Designing a minibinder against a ribonuclease P protein

The target is the protein component of ribonuclease P from Actinomycetaceae, which partners a catalytic RNA in trimming transfer RNA precursors. Its binding site spans helices, strands and loops, with hydrophobic side chains set among many arginines and lysines. The binder has 94 residues.

Target sequence: MLRAENRLTRQEGFATTLRKGSKSGNNVLVVSVLPVSDDRPTRAGIIVGKRQVPRSSARNRIKRRLRPLVQSRLSPLPRGSTVVVRALGGADNVSSEELGRNLDRLLALALKKSRRPRAVEAPVNHE

Starting binder sequence: GAEEFEREFLEALERYRDEDPEVRRLYRLLRSSPRLRRIARRFFEGFEDFVNGEFADAFEVFGVDPNDPEDVRAFDAMVAVALAAGYDVDNFAQ

The two are predicted to dock like this:
Amino acid sequence: MLRAENRLTRQEGFATTLRKGSKSGNNVLVVSVLPVSDDRPTRAGIIVGKRQVPRSSARNRIKRRLRPLVQSRLSPLPRGSTVVVRALGGADNVSSEELGRNLDRLLALALKKSRRPRAVEAPVNHE
Amino acid sequence: GAEEFEREFLEALERYRDEDPEVRRLYRLLRSSPRLRRIARRFFEGFEDFVNGEFADAFEVFGVDPNDPEDVRAFDAMVAVALAAGYDVDNFAQ
């Protein structure tokens, strides 16, 4: 279970992180990372779509496995960052080790995207 | 698809409107504003692509004016309702 200081709430961050965050994903996970200059601890939330994972037992199992993996990966992120981790239908079919590897890769890619100058890295428009 | 998501969204909107002032505000705006209803229709079609990161500029896709704080506030409330409707959310507080 994520510690209270490392949790997002509906009032403090899910929508903003999904809207403004840099994203990276595959068929197992999608991560959104919004780095900010802030003196708060890094915060995270986990979402599992009912359409992608219809059975509640599977969604609960995914969340239980992801919580410690996410918790252990917050400290390397910039202080004050917010992170949303979305699990997809493939997440229940991979080992916790593979979930961790996906999370490592996707966090690094999302964070790298967030630090690049927008004019150089704009995916749809050139300036 | 989008019709089922819309139905679940509207049910969540009704459920949370008395518990969350931002959801109550969204509920009222969707009843009174054709502009917000057009944004909501695009939202129902595109929310999954949005959470997948498919859009370079989500506000352009959905027709949200980034310079209108009321549009932005309404959009953020729509995301909150969508998460309540269709997702298990770890630490989704209320």

All structures here are computed, and each outcome is inferred from a model's assessment of the interface rather than measured. Substitutions are always in the binder, and each mutant is compared with the parent sequence, meaning the best design up to that point.

In the starting model, the binder's third, fourth and fifth helices face the target, with side chains reaching target A15, L18, R19 and R86. A short binder strand pairs with the target backbone at V48, and a loop follows it as the binder's tail.

My read on V79G/F92W is a large predicted loss in affinity. Binder V79, in the fifth helix, rests against target A15, while glycine has no side chain to do so and tends to weaken helices. In the tail, W92 lies against target R10 as F92 did. Binder E48 also loses its salt bridge to target R86. The vacancy at 79 is a plausible cause, though the tryptophan may contribute.

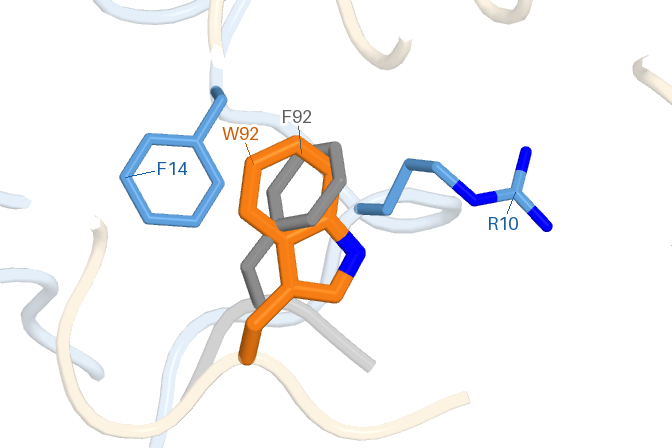
F92W beside target R10 and F14, with the old side chain in gray, the new one in orange and target residues in blue. Each close-up shows one of several predicted models, with close polar atoms joined by dashes; the text counts only contacts that most of the models share.

D88E/V89L, applied to the parent sequence, is predicted to yield a much looser binder. Both substitutions lengthen side chains on the binder strand. E88 keeps the backbone hydrogen bond to target V48 and the salt bridges to R59 and K63, but no longer packs against K63. L89 still meets target F14 and I47, while binder D90 slips off target I46. So much survives that the contacts hardly explain the size of the drop; the strand may have little spare room.

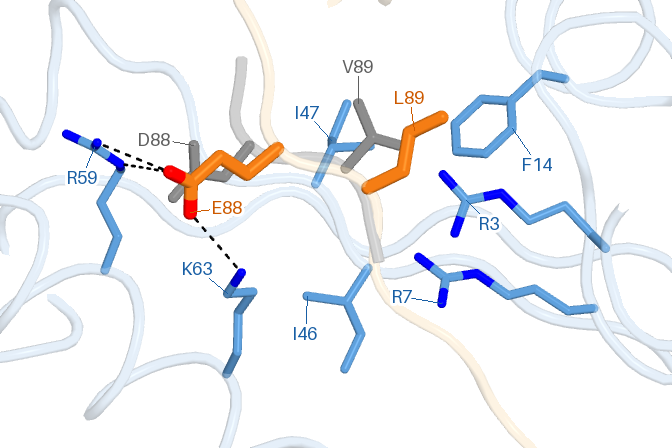
D88E/V89L with target F14, I46, I47, R59 and K63.

With D20Y/L83M in place, predicted binding is weaker than for the parent sequence. Binder D20, in a loop, trades its salt bridge with target R10 for tyrosine packing, and binder E22 takes up the charge pairing. In the fifth helix, M83 touches target F14 and I47 just as leucine did. Flexible methionine may fit less snugly, but the contacts offer no clear cause.

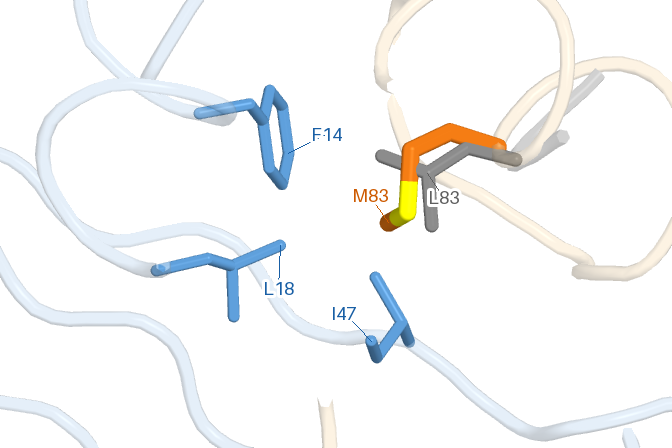
L83M with target F14, L18 and I47.

E48Q/N91Q looks like a loss in predicted affinity. Binder E48, in the third helix, has a hydrogen bond to target Q52 and a salt bridge to R86, whereas neutral glutamine only grazes them. In the tail, N91 leans on target R7, while Q91 merely brushes R7, L8 and T9. The binder shifts, and its D90 leaves target I46. Removing an acid from so basic a site may account for part of the cost.

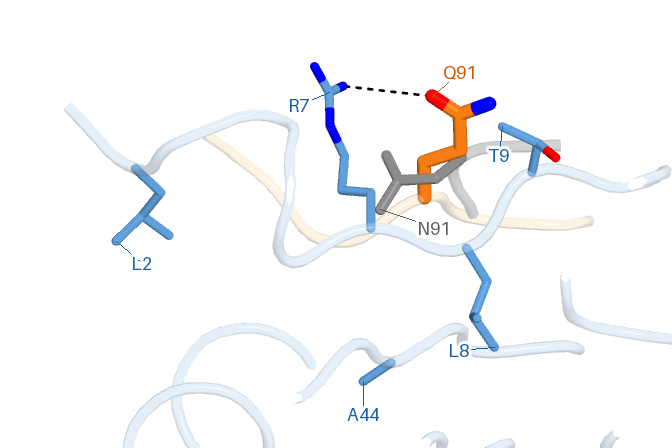
N91Q with target R7, L8, T9 and their neighbors.

V51L/A93F yields a tighter binder in the prediction. In the third helix, V51 reaches only target R86, but the longer leucine also reaches L18. In the tail, A93 has no consistent partner, whereas phenylalanine lies against target R10, and binder F92 gains a backbone hydrogen bond to that arginine. Some strand contacts are lost or exchanged. Both substitutions cover more target surface, so either could be responsible. This mutant becomes the parent sequence.

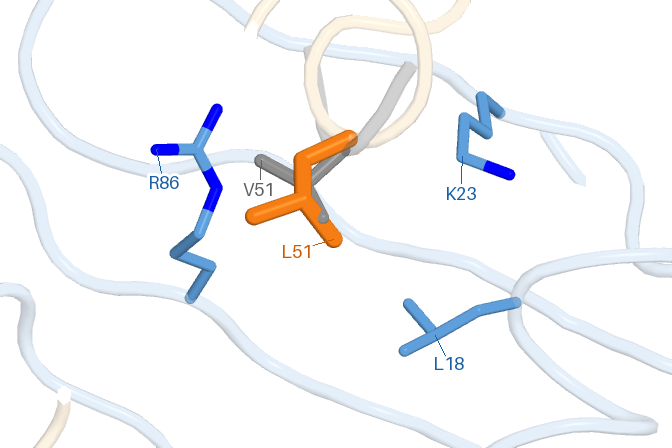
V51L with target L18, K23 and R86.

With L51V/F93P in place, binding is computed to be weaker. Valine gives up target L18, and proline has no lasting hold on R10. Binder F92 loses its backbone bond to R10, and the strand returns to its earlier contacts. This agrees with the previous mutant, but since both positions change again, their contributions remain unseparated.

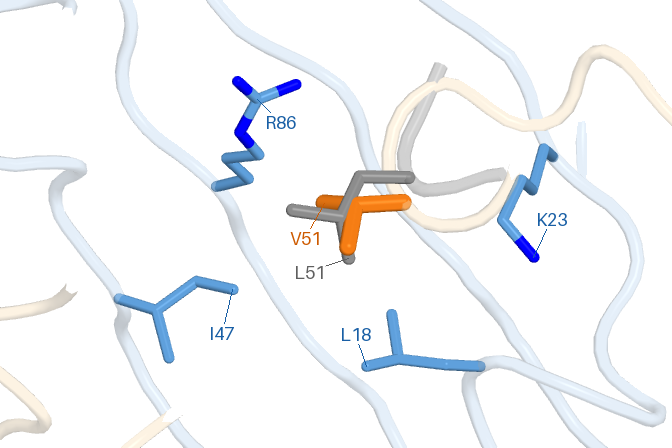
L51V with target L18, K23, I47 and R86.

My read on D20H/G86A is no real difference in predicted affinity. Binder H20 replaces the salt bridge to target R10 with a hydrogen bond, and binder E22 again supplies the charge. At the end of the fifth helix, A86 keeps glycine's backbone hydrogen bond to target K50, an interaction that needs no particular side chain. The parent sequence stays as it is.

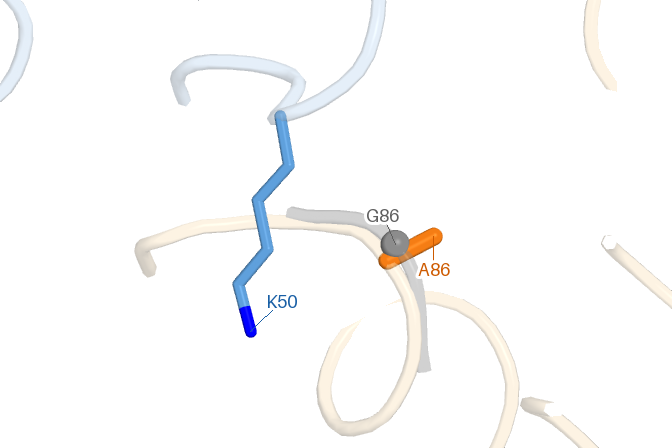
G86A beside target K50.

L51A/D88G is expected to produce a far looser binder. Alanine at 51 touches target R86 but falls short of L18. Glycine at 88 loses the salt bridge and packing with target R59, along with the backbone bond to V48, leaving a backbone hydrogen bond to K63. Binder Y87 also leaves target V48. Glycine's flexibility probably loosens the strand pairing just as the helix loses hydrophobic contact.

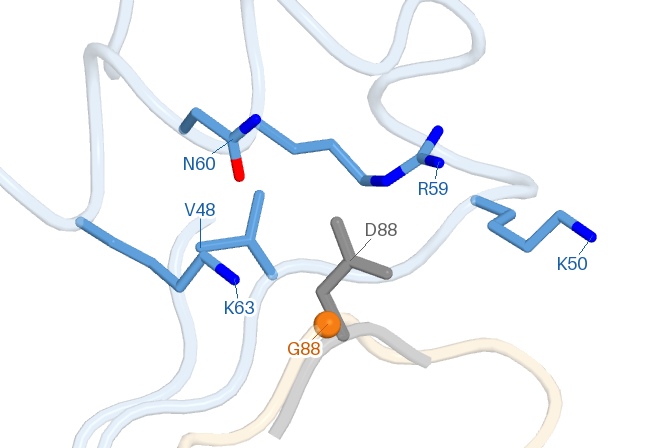
D88G with target V48, K50, R59, N60 and K63.

With L51W/F93E in place, modelled binding is much weaker. Binder W51 retains target L18 and R86 and adds I47, but the binder moves, which suggests the ring is too bulky. E93 finds no stable partner, although it replaces a residue lying against target R10. An opposite charge nearby does not guarantee a salt bridge, especially on a mobile tail.

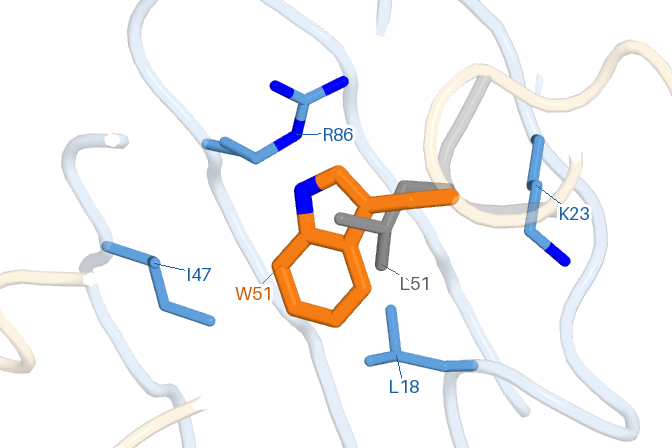
L51W with target L18, K23, I47 and R86.

V79N/V89I reads as a large loss in predicted affinity. Binder position 79 leaves target A15, and position 89 leaves F14 and I47; both new residues only skim target S56. Binder F50, D76 and L83 also lose hydrophobic contacts on the same target helix. Polar asparagine probably suits this surface poorly, and isoleucine may crowd the strand.

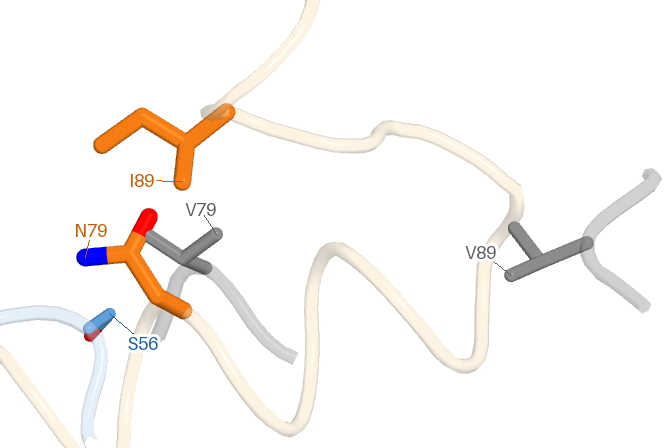
V79N/V89I near target S56, with the parent binder superposed on the mutant's pose.

F75N/F93Y gives a looser binder in the model. Binder F75, in the fifth helix, packs against target R19, which the smaller asparagine scarcely reaches. Y93 stays against target R10, though binder F92 loses its backbone bond there. Arginine's aliphatic stem and flat charged end both pack well with aromatic rings, so losing the ring at 75 is a reasonable suspect.

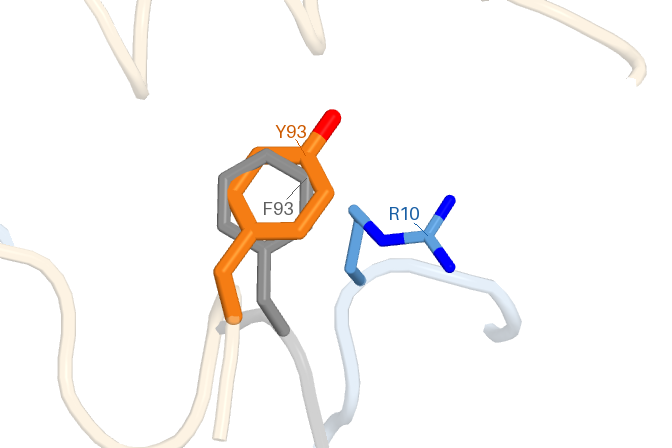
F93Y beside target R10.

With V79I/N91G in place, predicted binding is stronger. Binder I79 keeps target A15, and nearby L83 gains target L18 and I47, while D76 adds packing against R19. G91, like the asparagine before it, makes only glancing contact, now around target F14, A44 and G45. The tail rearranges, bringing binder F92 to target A44, I46 and Q71 and F93 to R43, and binder D20 loses its salt bridge to target R10. Fuller helix packing, a freer tail or both could explain the gain. This mutant is the new parent sequence.

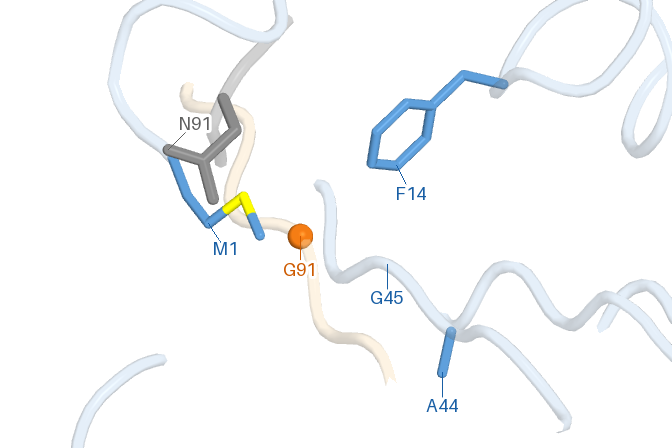
N91G with target F14, A44 and G45, with the parent binder superposed on the mutant's pose.

I read L83D/F92G as a severe loss in predicted affinity. In the parent sequence, binder L83 nestles among target L8, F14, L18 and I47, and F92 packs beside the target strand. The model cannot place the mutant with confidence, so its contacts cannot be interpreted. Burying a charge in that hydrophobic patch would be costly, and glycine removes the tail's ring as well.

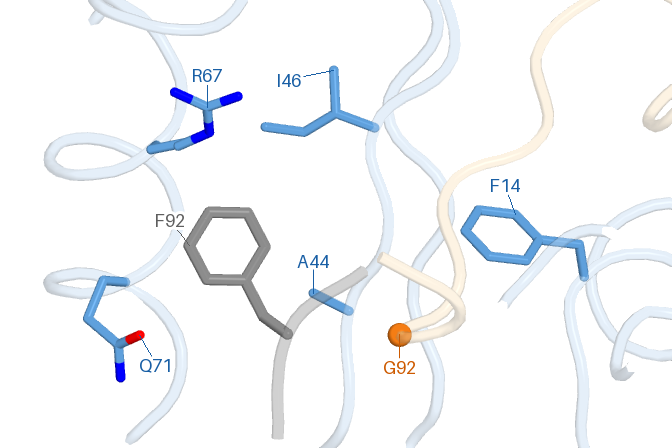
F92G with target F14, A44, I46, R67 and Q71, with the mutant superposed on the parent's pose.

F59Y/F93W, applied to the parent sequence, yields a tighter predicted binder. In the fourth helix, Y59 preserves phenylalanine's packing on target R19 and adds a hydrogen bond to it. Position 93 moves from target R43 back to R10, where tryptophan offers a broad ring, and binder D20 regains its salt bridge to R10. Either arginine could be the source of the gain. Both substitutions are carried into the parent sequence.

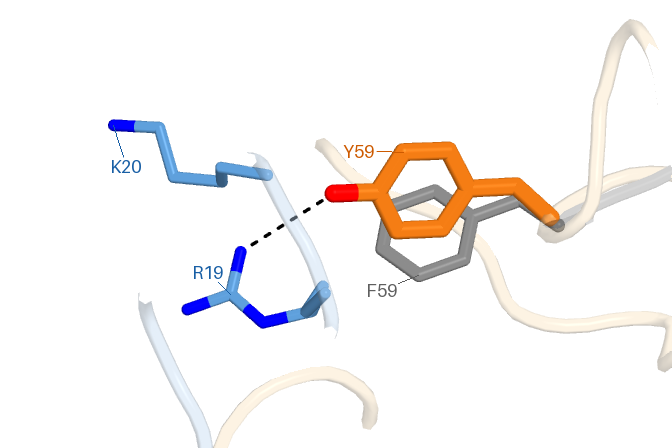
F59Y with target R19 and K20.

With Y59I/F92I in place, binding is expected to be weaker. Binder I59 still packs on target R19 but cannot form the hydrogen bond. Binder F92 now sits against target R10 and F14, whereas isoleucine only brushes R7, T9 and R10. Either the missing hydroxyl or the looser tail might be to blame.

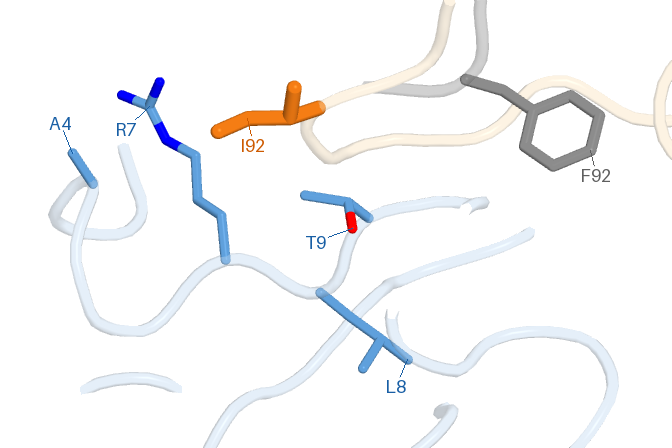
F92I with target A4, R7, L8 and T9, with the parent binder superposed on the mutant's pose.

L51I/Y87N comes out as a loss in predicted affinity. Binder I51 retains both target L18 and R86. On the strand, Y87 lies along target I47, V48 and G49, while asparagine keeps only I47 and adds a hydrogen bond to R86. Binder D88 also stops packing against target K63. The polar contact seems a poor exchange for the ring's coverage, though isoleucine's shape may matter too.

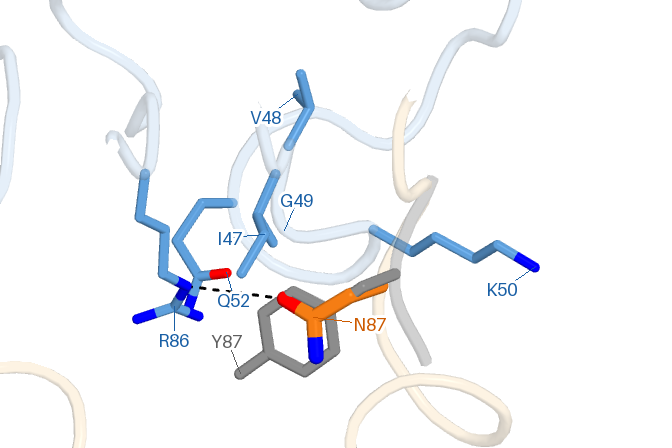
Y87N with target I47, V48, G49, K50, Q52 and R86.

Y59L/G86A yields a binder predicted to be equivalent to the parent sequence, which is retained. Binder L59 packs on target R19 without a hydrogen bond, and A86 again keeps the backbone bond to target K50. Unless the two effects cancel, the hydroxyl at 59 is dispensable. That points tentatively to F92I in the earlier loss and to F93W in the earlier gain.

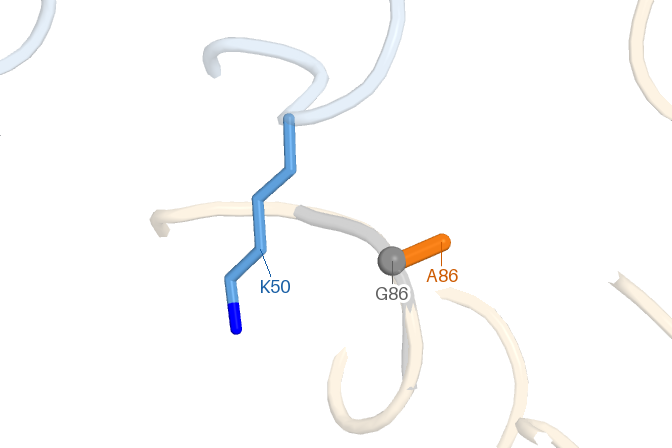
G86A beside target K50.

With F50Q/D88T in place, computed binding is far weaker. In the third helix, F50 packs against target L18 and R19, and glutamine replaces this with a hydrogen bond to the L18 backbone. Binder T88 keeps the backbone bond to target V48 and still touches R59 and K63, but both salt bridges give way to a neutral hydrogen bond with R59. Lost hydrophobic burial and lost charge pairing are both likely contributors.

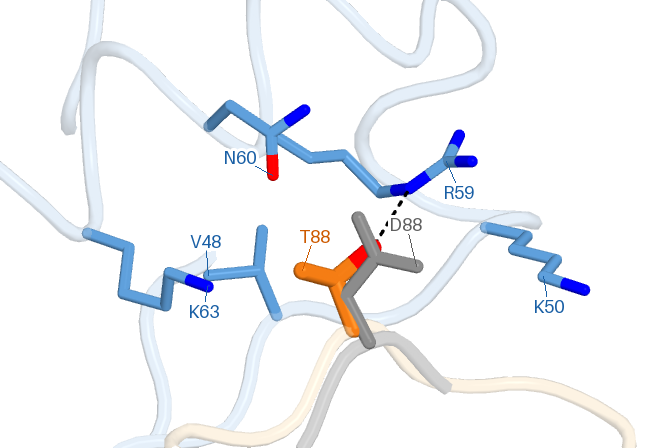
D88T with target V48, K50, R59, N60 and K63.

The best design overall carries V51L/F59Y/V79I/N91G/A93W. It is predicted to bind far better than the starting binder, and its interface is modelled with confidence.

Final binder sequence: GAEEFEREFLEALERYRDEDPEVRRLYRLLRSSPRLRRIARRFFEGFEDFLNGEFADAYEVFGVDPNDPEDVRAFDAMIAVALAAGYDVDGFWQ

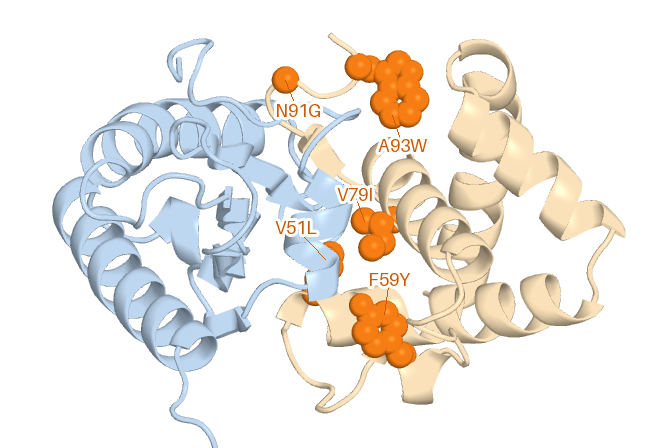
The final complex, with the target in pale blue, the binder in pale orange and side chains that differ from the start as orange spheres.

The predictions favor a binder that covers the target's hydrophobic patch and pairs with its strand, though each preference comes from paired substitutions and is therefore an inference. Against target F14, A15, L18 and I47, they favor binder F50, L51, I79, L83 and V89. Size appears to matter: position 51 does best with leucine rather than alanine or tryptophan, and both mutants that enlarge V89 fare badly. On the binder strand they favor Y87 for its coverage and D88 for its backbone bond to target V48 and its salt bridges to R59 and K63. Every mutant replacing D88 is predicted to be much weaker, even with glutamate.

Around the target's arginines, the models favor rings as well as acids. Binder F75, D76 and a tyrosine or leucine at 59 surround target R19, while binder F92, W93 and D20 meet target R10. Binder D90 pairs with target R67, and E48 seems worth keeping near target Q52 and R86. Binder position 86 appears to accept glycine or alanine, and glycine suits 91. The changes to avoid are polar or charged residues in the hydrophobic patch, glycine at 79, 88 or 92, and small polar side chains in place of the rings at 50, 75 and 87.